How does an antibody grip a site where acidic side chains lie near a lysine, among prolines and tyrosines? It has to suit both kinds of charge and replace the water it strips from polar groups. The target posing this problem is a DUF3221 domain-containing protein from Eubacteriales. All structures here are computed models, and the outcomes are predictions drawn from them, not measurements.

Target sequence: MKKLLMLISIISLFTVGCTSNNSNEKGKIDIRGKVTSINIDGDNSTILVEGKLEDDTNYDEAYITITKDTKIQKYDMDDSFNSSELELGFIVEVIFEGPVKETSPAQGTAKVLKIISE

Starting antibody Fv: VH: EVQLVESGGGLVKPGGSLRLSCAASGFNFSRQFMNWVRQAPGKGLEWVGRIRRKSYGNPTDYAAPVKGRFTISRDDSKNTLYLQMNSLKSEDTAVYYCTTNLVEFDPFREYSYWGQGTLVTVSS VL: QSVLTQPPSVSGAPGQRVTISCTGSSSNIGVGPGVYWYQQLPGTAPKLIIYGDNKRPSGVPDRFSASKSGPSASLAITGLQAEDEADYYCQSEDYSVPISWVFGTGTKVTVL

Modelled complex:
């Protein structure tokens, strides 16, 4: 469990850093902000996250797709959470999977979503 | 109603300069990325460049043929986008459009708004 | 400069189906961020008819549809009408550095 989580975290950090055109920095969080909208569409959920551009983030606002493959975490706990447990007002940190569409808000698919405040 | 209105086009000799303006209304200009796209007579659409919004520091990106010669800027207090064109060449002859994509959430919608364009002719 | 390749022209009789191909690469369409399609009537600015690979804006008839497979996209017009005679362009983001927009070479649709 620890080794697998460490490997997943390392892979996530490298993947995010390699796919972003916004920075040469690695290990960055793509967006940190408040969930201000949630929409369920079939097997996927989409959320709107609104925050501020910070030193360790790449986007201030994003429309984010959550899939079956998205890892949802709470406060660095080992437990996995279901996307149905997301609620308006949560503060989240998101690392995107793959390319980010550079609209305003940005559009991306979540690889990892961490709930850091409820 | 969203409107984009370009102005400042005209005839200019090679090596000359021209500044285009794009007046925006009907949306929150300061929250949008803005793009310039051009179309040479009888030809296709070609992206010129983009300016992001103030919350990102207004960074700009340019297509290779114009980089170093064209400068995109914005004045959010006037809802106006600018394109400064220097060292103009005959291949810069085109109709120039400003354009932006607006995104709504719930339901998700994208909209694309374009001005009607302003003609720049670079000729001896 | 990257471009998306489209046939120069396609034609069909009223009521027929025409398709327009748009071939890109692994740095643009193939990355999967969403393909846009525009209709341009003579003397006018482009009008968005498809976003997000296959979604229609409000007011665009359902006889317009689109799809994407790998680095390629396709626009279909069924029930072809005289008013569909126009130039059509695909567009994608290109994720080479810097991130840019790339347009297709354009396709003239002629209604016979």
């Amino acid at each position: 469990m620890k080794k697998l989580l460490m490997l997943i975290s390392i892979i996530s950090l490298f993947t995010v850093g390699c796919t972003s055109n916004n920075s040469n920095e690695k290990g960055k969080i793509d967006i940190r902000g408040k969930v201000t909208s949630i929409n369920i569409d079939g097997d996927n959920s989409t959320i709107l996250v609104e925050g501020k551009l910070e030193d360790d983030t790449n986007y201030d606002e994003a429309y984010i797709t959550i899939t079956k493959d998205t890892k949802i975490q709470k406060y660095d706990m080992d437990d996995s959470f279901n996307s149905s447990e997301l609620e308006l007002g949560f503060i989240v940190e998101v690392i995107f999977e793959g390319p980010v569409k550079e609209t305003s808000p940005a559009q991306g698919t979540a690889k990892v979503l961490k709930i850091i405040s409820e | 109603e969203v409107q984009l209105v370009e102005s400042g086009g005209g005839l200019v000799k090679p090596g000359g300069s021209l500044r285009l303006s794009c007046a925006a209304s009907g949306f929150n200009f300061s929250r949008q990325f803005m793009n310039w796209v051009r179309q040479a007579p009888g030809k296709g659409l070609e992206w010129v460049g983009r300016i992001r919004r103030k919350s990102y520091g207004n960074p700009t990106d340019y297509a290779a043929p114009v980089k170093g010669r064209f400068t995109i800027s914005r004045d959010d207090s006037k809802n106006t986008l600018y394109l400064q064109m220097n060292s103009l060449k005959s291949e810069d002859t085109a109709v120039y459009y400003c354009t932006t994509n607006l995104v709504e959430f719930d339901p998700f919608r994208e909209y694309s708004y374009w001005g009607q364009g302003t003609l720049v002719t670079v000729s001896s | 400069q990257s471009v998306l390749t489209q046939p120069p022209s396609v034609s069909g009789a009223p009521g027929q189906r025409v398709t327009i191909s748009c071939t890109g690469s692994s740095s643009n369409i193939g990355v999967g961020p969403g393909v846009y399609w525009y209709q341009q009537l003579p003397g006018t600015a482009p009008k968005l008819i498809i976003y997000g690979d296959n979604k229609r804006p409000s007011g665009v008839p359902d006889r317009f549809s689109a799809s994407k497979s790998g680095p390629s996209a396709s626009l279909a017009i069924t029930g072809l009408q005289a008013e569909d005679e126009a130039d059509y362009y695909c567009q994608s983001e290109d994720y080479s550095v810097p991130i840019s927009w790339v347009f297709g070479t354009g396709t003239k649709v002629t209604v016979l």

Numbering is sequential along each chain. Binder residues carry VH or VL, and all others belong to the target. Each variant is made from and compared with the incumbent, the best design so far.

What happens with VH S55->P and VH E110->S?

Predicted binding is far weaker. In the incumbent, VH S55 hydrogen-bonds to D60, while VH E110 forms a salt bridge with K101 and a hydrogen bond with Q107. The mutations remove a hydroxyl and a charge, but the variant cannot be placed reliably, so its contacts are unknown.

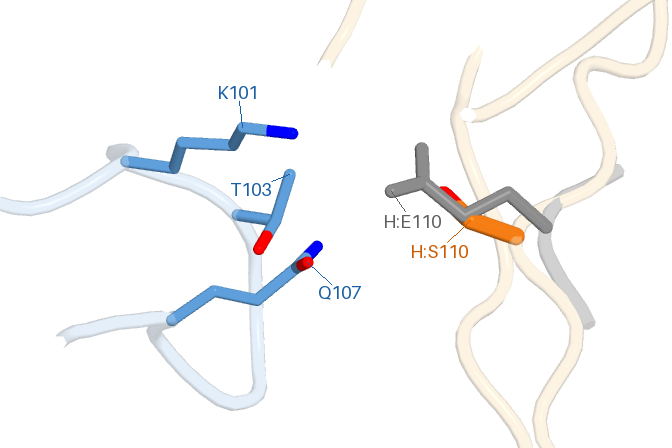
VH E110->S, with the old side chain gray, the new one orange, and target K101, T103 and Q107 blue. The close-ups each come from a single predicted structure, whose polar contacts are dashed; the description keeps to bonds found in a majority of the models.

How do VH Y56->N and VL I99->F fare?

The pair ranks worse. Asparagine keeps a hydrogen bond to D60 but loses tyrosine's bond to that residue's backbone and its packing on Y59 and D60. VL F99 still rests against E102, so suspicion falls on the lost tyrosine.

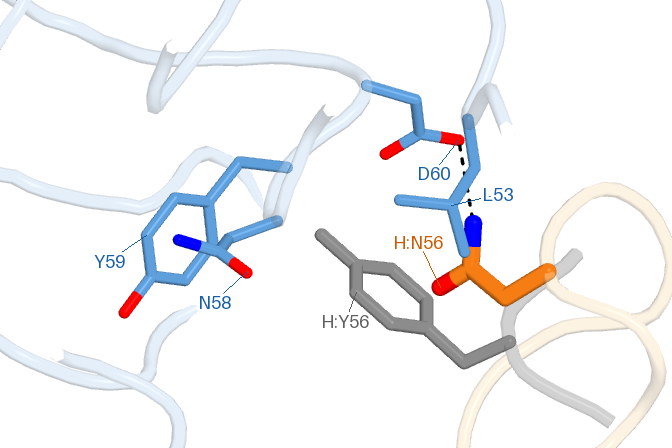
VH Y56->N beside target L53, Y59 and D60.

What about VH S55->L, VH Y56->F and VL Y95->L?

This variant is expected to be a much weaker binder, and it has no dependable pose. The original VH residues hydrogen-bond to D60, and VL Y95 to the V100 backbone. Every replacement lacks a hydroxyl, which may leave those partners unsatisfied.

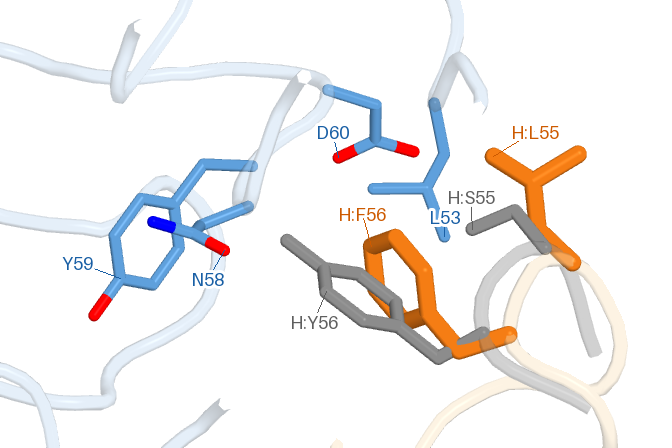
VH Y56->F and VH S55->L, laid onto the incumbent's pose near target Y59 and D60.

What follows from VH F33->L, VH V103->T and VL E93->K?

They rank far worse. The original residues pack along the target loop from K101 to P105. A new lysine might repel K101, but the modeled complex is too uncertain to assign blame.

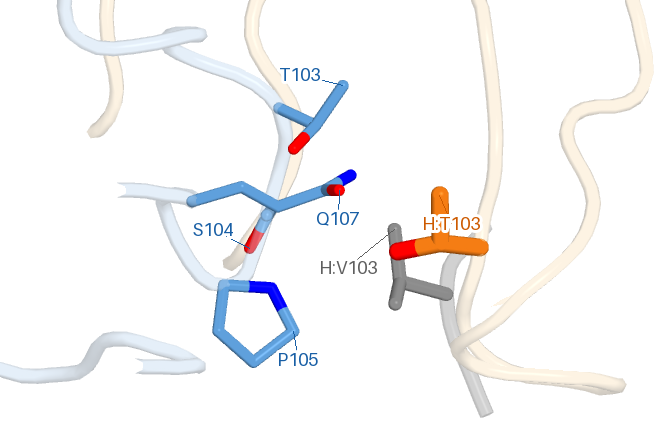
VH V103->T with target T103, S104 and P105.

What do VL Y36->R and VL E93->D do?

Together they are predicted to be deleterious. Tyrosine packs on and hydrogen-bonds to K101, whereas arginine puts a like charge beside it. The shorter aspartate scarcely reaches K101 and E102, losing glutamate's bond to the E102 backbone.

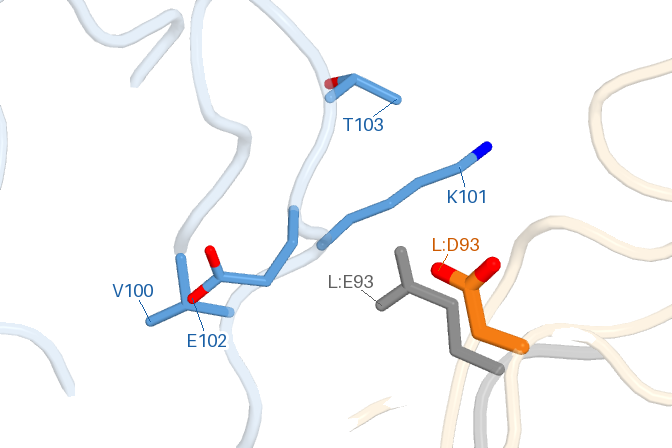
VL E93->D near target K101 and E102.

And if VL E93->D accompanies VH F108->M?

Predicted binding is about unchanged. Methionine takes over phenylalanine's packing on Y63 and Q107, while aspartate again falls short. This suggests that arginine is the main liability in the previous variant. The incumbent stays.

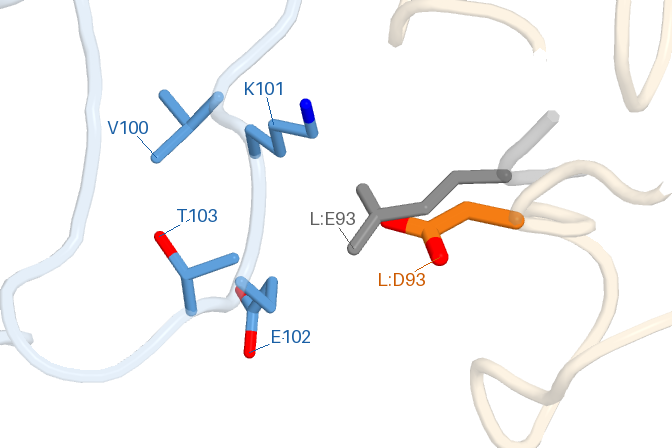
VL E93->D against target V100 through T103.

How does VL I99->S fare alone?

It is predicted to be neutral and is not kept. Serine gives up most of isoleucine's contact with E102, so that packing seems to contribute little.

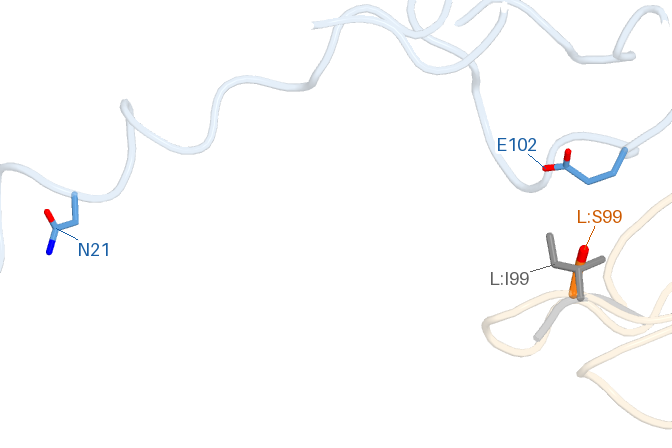
VL I99->S with target N21 and E102.

What comes of VH Y56->I and VH D106->Y?

The variant is predicted to bind more weakly. Isoleucine settles against L53, abandoning Y59 and the hydrogen bonds to D60. The new tyrosine packs on N39, which aspartate only grazes. The pose also shifts, making the effects hard to separate.

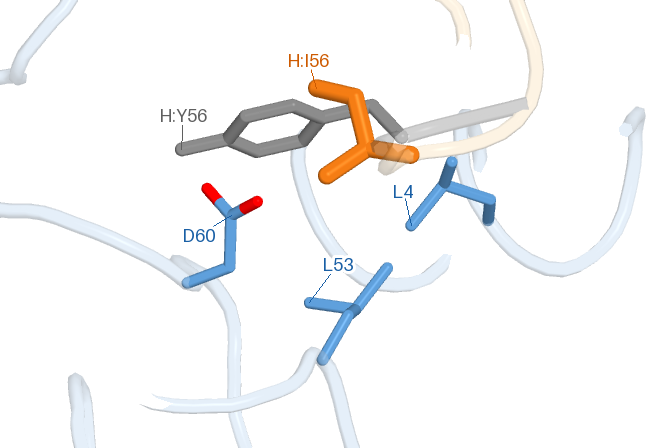
VH Y56->I near target L53 and D60, with the old binder laid onto the new pose.

What about VH F33->L, VH Y56->R and VL S96->K?

Predicted binding is much weaker. Leucine still contacts E102 and S104, and VL position 96 has no steady partner before or after. Arginine keeps Y59 but trades the D60 contacts for a salt bridge with E102. That trade may be costly, as may the loss of hydrogen bonds from VH R53 to S104 and from VL Y95 to V100.

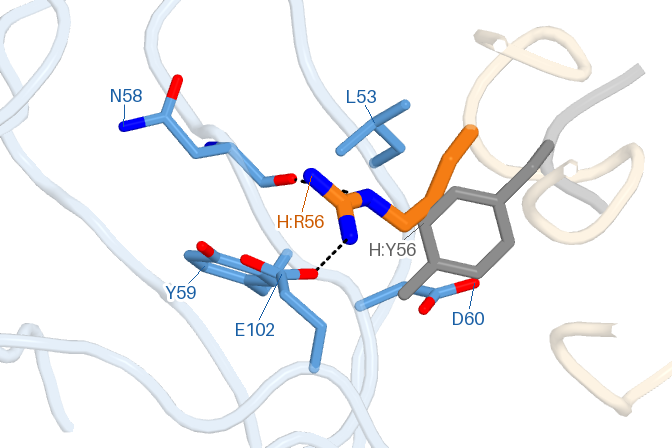
VH Y56->R among target Y59, D60 and E102.

What does VL E93->H do?

It ranks worse. Histidine still packs on K101 and E102 but drops the bond to the E102 backbone. Aspartate loses that bond too in a neutral variant, so the likelier cause is the ring's bulk or the missing negative charge near K101.

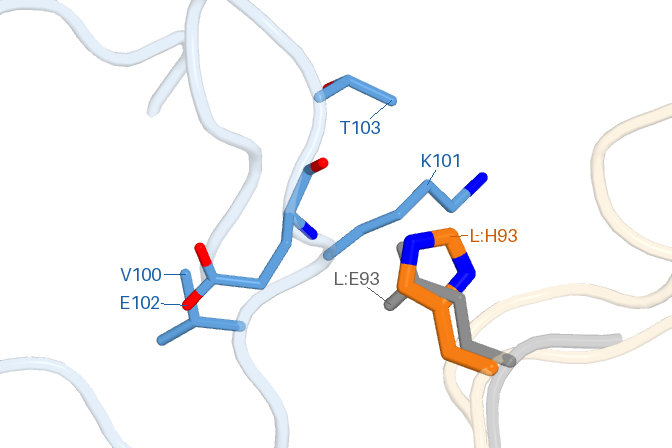
VL E93->H beside target K101 and E102.

How does VL V97->D compare?

It ranks about the same and is left behind. Neither valine nor aspartate consistently touches the target, which fits the result.

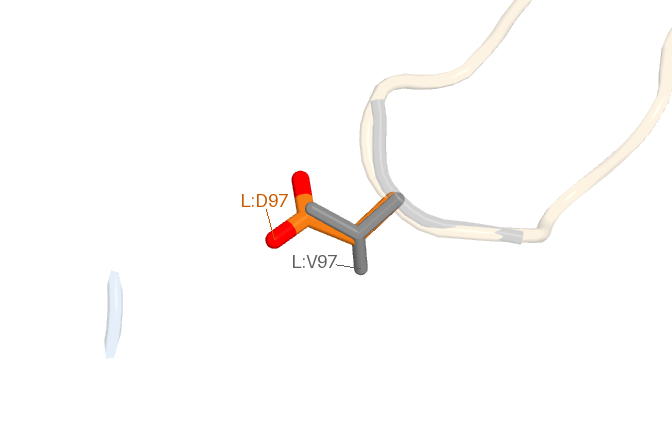
VL V97->D, with the old binder laid onto the new pose and no target residue near enough to draw.

What happens with VL I99->Y?

The variant is predicted to bind more tightly and becomes the incumbent. Tyrosine packs on E102 as isoleucine does, while the salt bridge to E102 passes from VH R52 to VH R50. The larger, polar ring may favor this arrangement, though the contacts do not fully explain the gain.

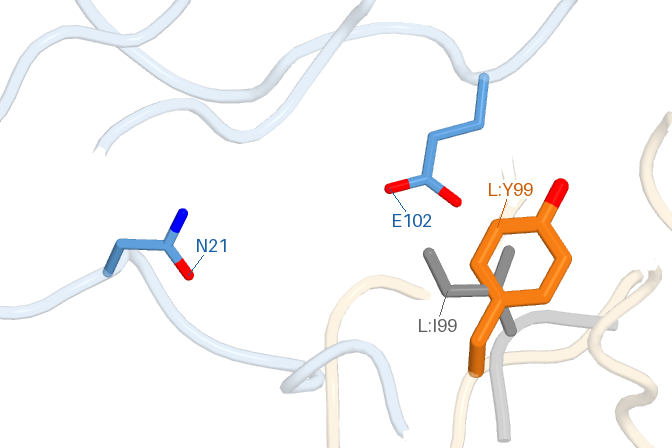
VL I99->Y near target N21 and E102.

What do VL V31->A and VL G32->D bring?

Predicted binding is stronger, and both mutations carry forward. Alanine retains the packing on P99, and aspartate forms a salt bridge with K101 where glycine has no lasting contact. K101 also gains a hydrogen bond to the VL G34 backbone, giving up its polar links to VH E110 and VL Y36. These new surroundings plausibly suit the lysine better, although neither mutation is tested alone.

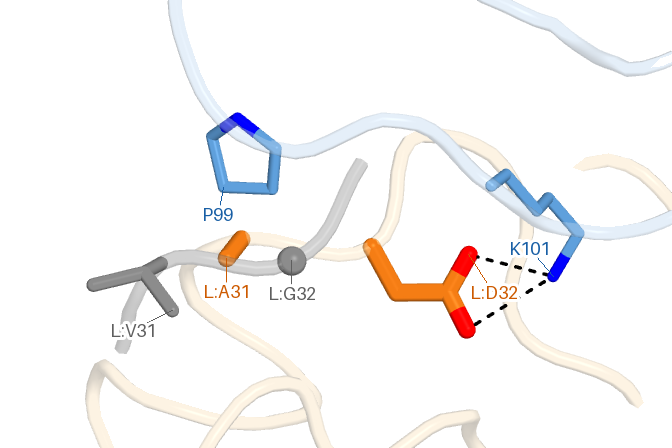
VL V31->A and VL G32->D with target P99 and K101.

How about VH Y56->R, VH F105->Y and VL P33->K?

The combination is predicted to be strongly deleterious and yields no trustworthy pose. It alters the tyrosine holding D60, the phenylalanine against L48, Y63 and P105, and the proline against K101. Lost hydrogen bonds and repulsion between lysines are possible causes.

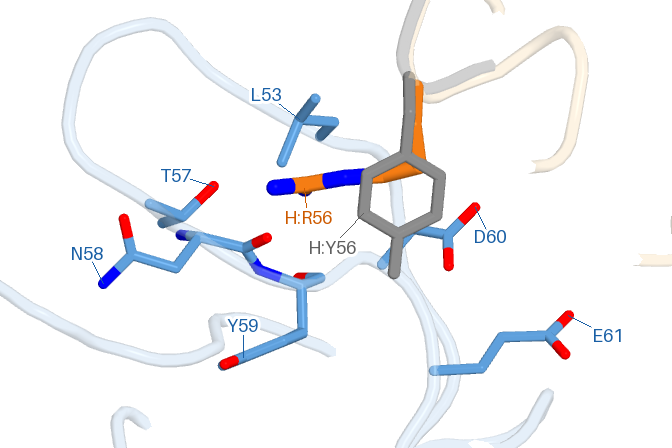
VH Y56->R, laid onto the incumbent's pose near target Y59, D60 and E61.

What is the effect of VH V103->H?

This variant is expected to be a weaker binder. Valine packs on T103 and P105, while histidine keeps P105, loses T103 and hydrogen-bonds to the S104 backbone. The pose shifts, suggesting that the larger ring fits awkwardly despite its new bond.

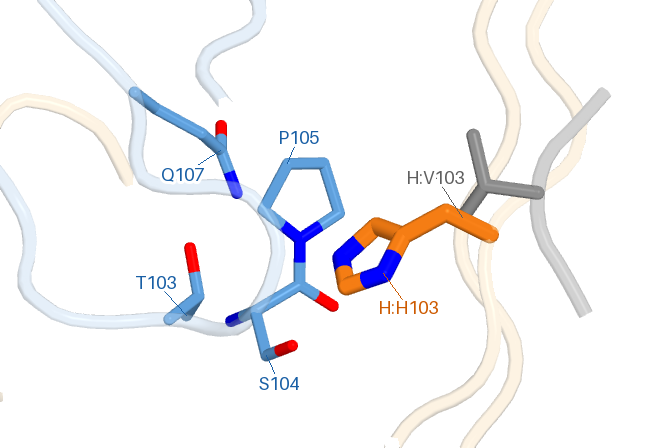
VH V103->H beside target T103, S104 and P105.

What comes of VH N58->Y, VH F105->G and VL P98->R?

The set ranks better and becomes the incumbent. Glycine exchanges phenylalanine's packing on L48, Y63 and P105 for a backbone hydrogen bond to Y63. Arginine adds a salt bridge with E102 where proline has no steady contact, and VH position 58 remains unengaged. Either new interaction could help, but no variant separates them.

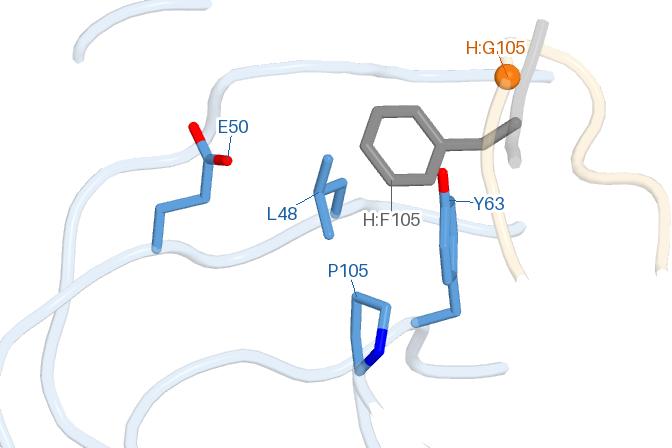
VH F105->G with target L48, Y63 and P105.

What does VH R53->I do?

It is predicted to bind far more weakly and is discarded. Arginine forms salt bridges with D60 and E61 and a hydrogen bond with S104, whereas isoleucine merely brushes D60 and S104. VH R31 picks up a salt bridge with D60, apparently too little to compensate.

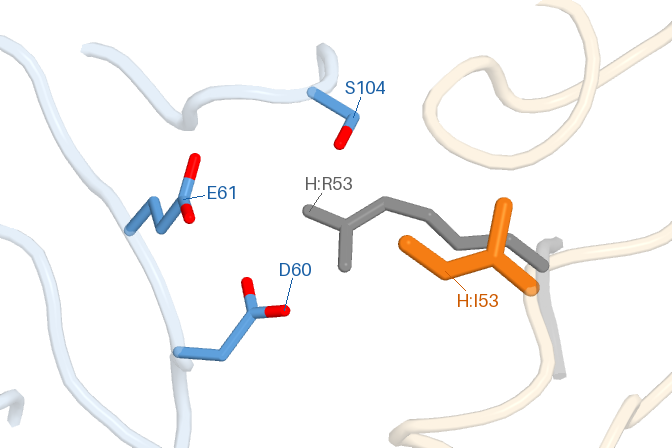
VH R53->I near target D60, E61 and S104.

Which design is best overall?

It carries VH N58->Y, VH F105->G, VL V31->A, VL G32->D, VL P98->R and VL I99->Y. It ranks far better than the start, and its interface is modeled with confidence.

Final sequence: VH: EVQLVESGGGLVKPGGSLRLSCAASGFNFSRQFMNWVRQAPGKGLEWVGRIRRKSYGYPTDYAAPVKGRFTISRDDSKNTLYLQMNSLKSEDTAVYYCTTNLVEGDPFREYSYWGQGTLVTVSS VL: QSVLTQPPSVSGAPGQRVTISCTGSSSNIGADPGVYWYQQLPGTAPKLIIYGDNKRPSGVPDRFSASKSGPSASLAITGLQAEDEADYYCQSEDYSVRYSWVFGTGTKVTVL

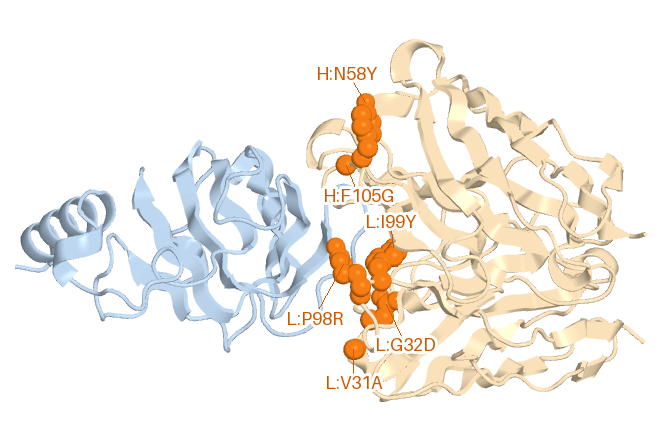
The final complex, with the target pale blue, the binder pale orange and the mutated side chains as orange spheres.

What does this target want from a binder?

The predictions favor charges matched patch by patch. D60 and E61 call for arginine at VH R53, supported by VH R31 and the hydroxyl-bearing VH S55 and VH Y56. E102 is served by VH R50, VL R98 and the ring of VL Y99, while K101 sits among the acidic VL D32 and VL E93 and the aromatic VL Y36.

Packing comes from VH F33, VL Y95, a compact VH V103 and VH F108, where methionine also seems tolerated. A large side chain at VH position 105 appears dispensable, at least alongside the mutations that accompany glycine.

The predictions argue against isoleucine at VH position 53 and histidine at VH position 103 or VL position 93. Every variant that replaces VH Y56 or adds positive charge near K101 also ranks worse, although that evidence comes from combined mutations.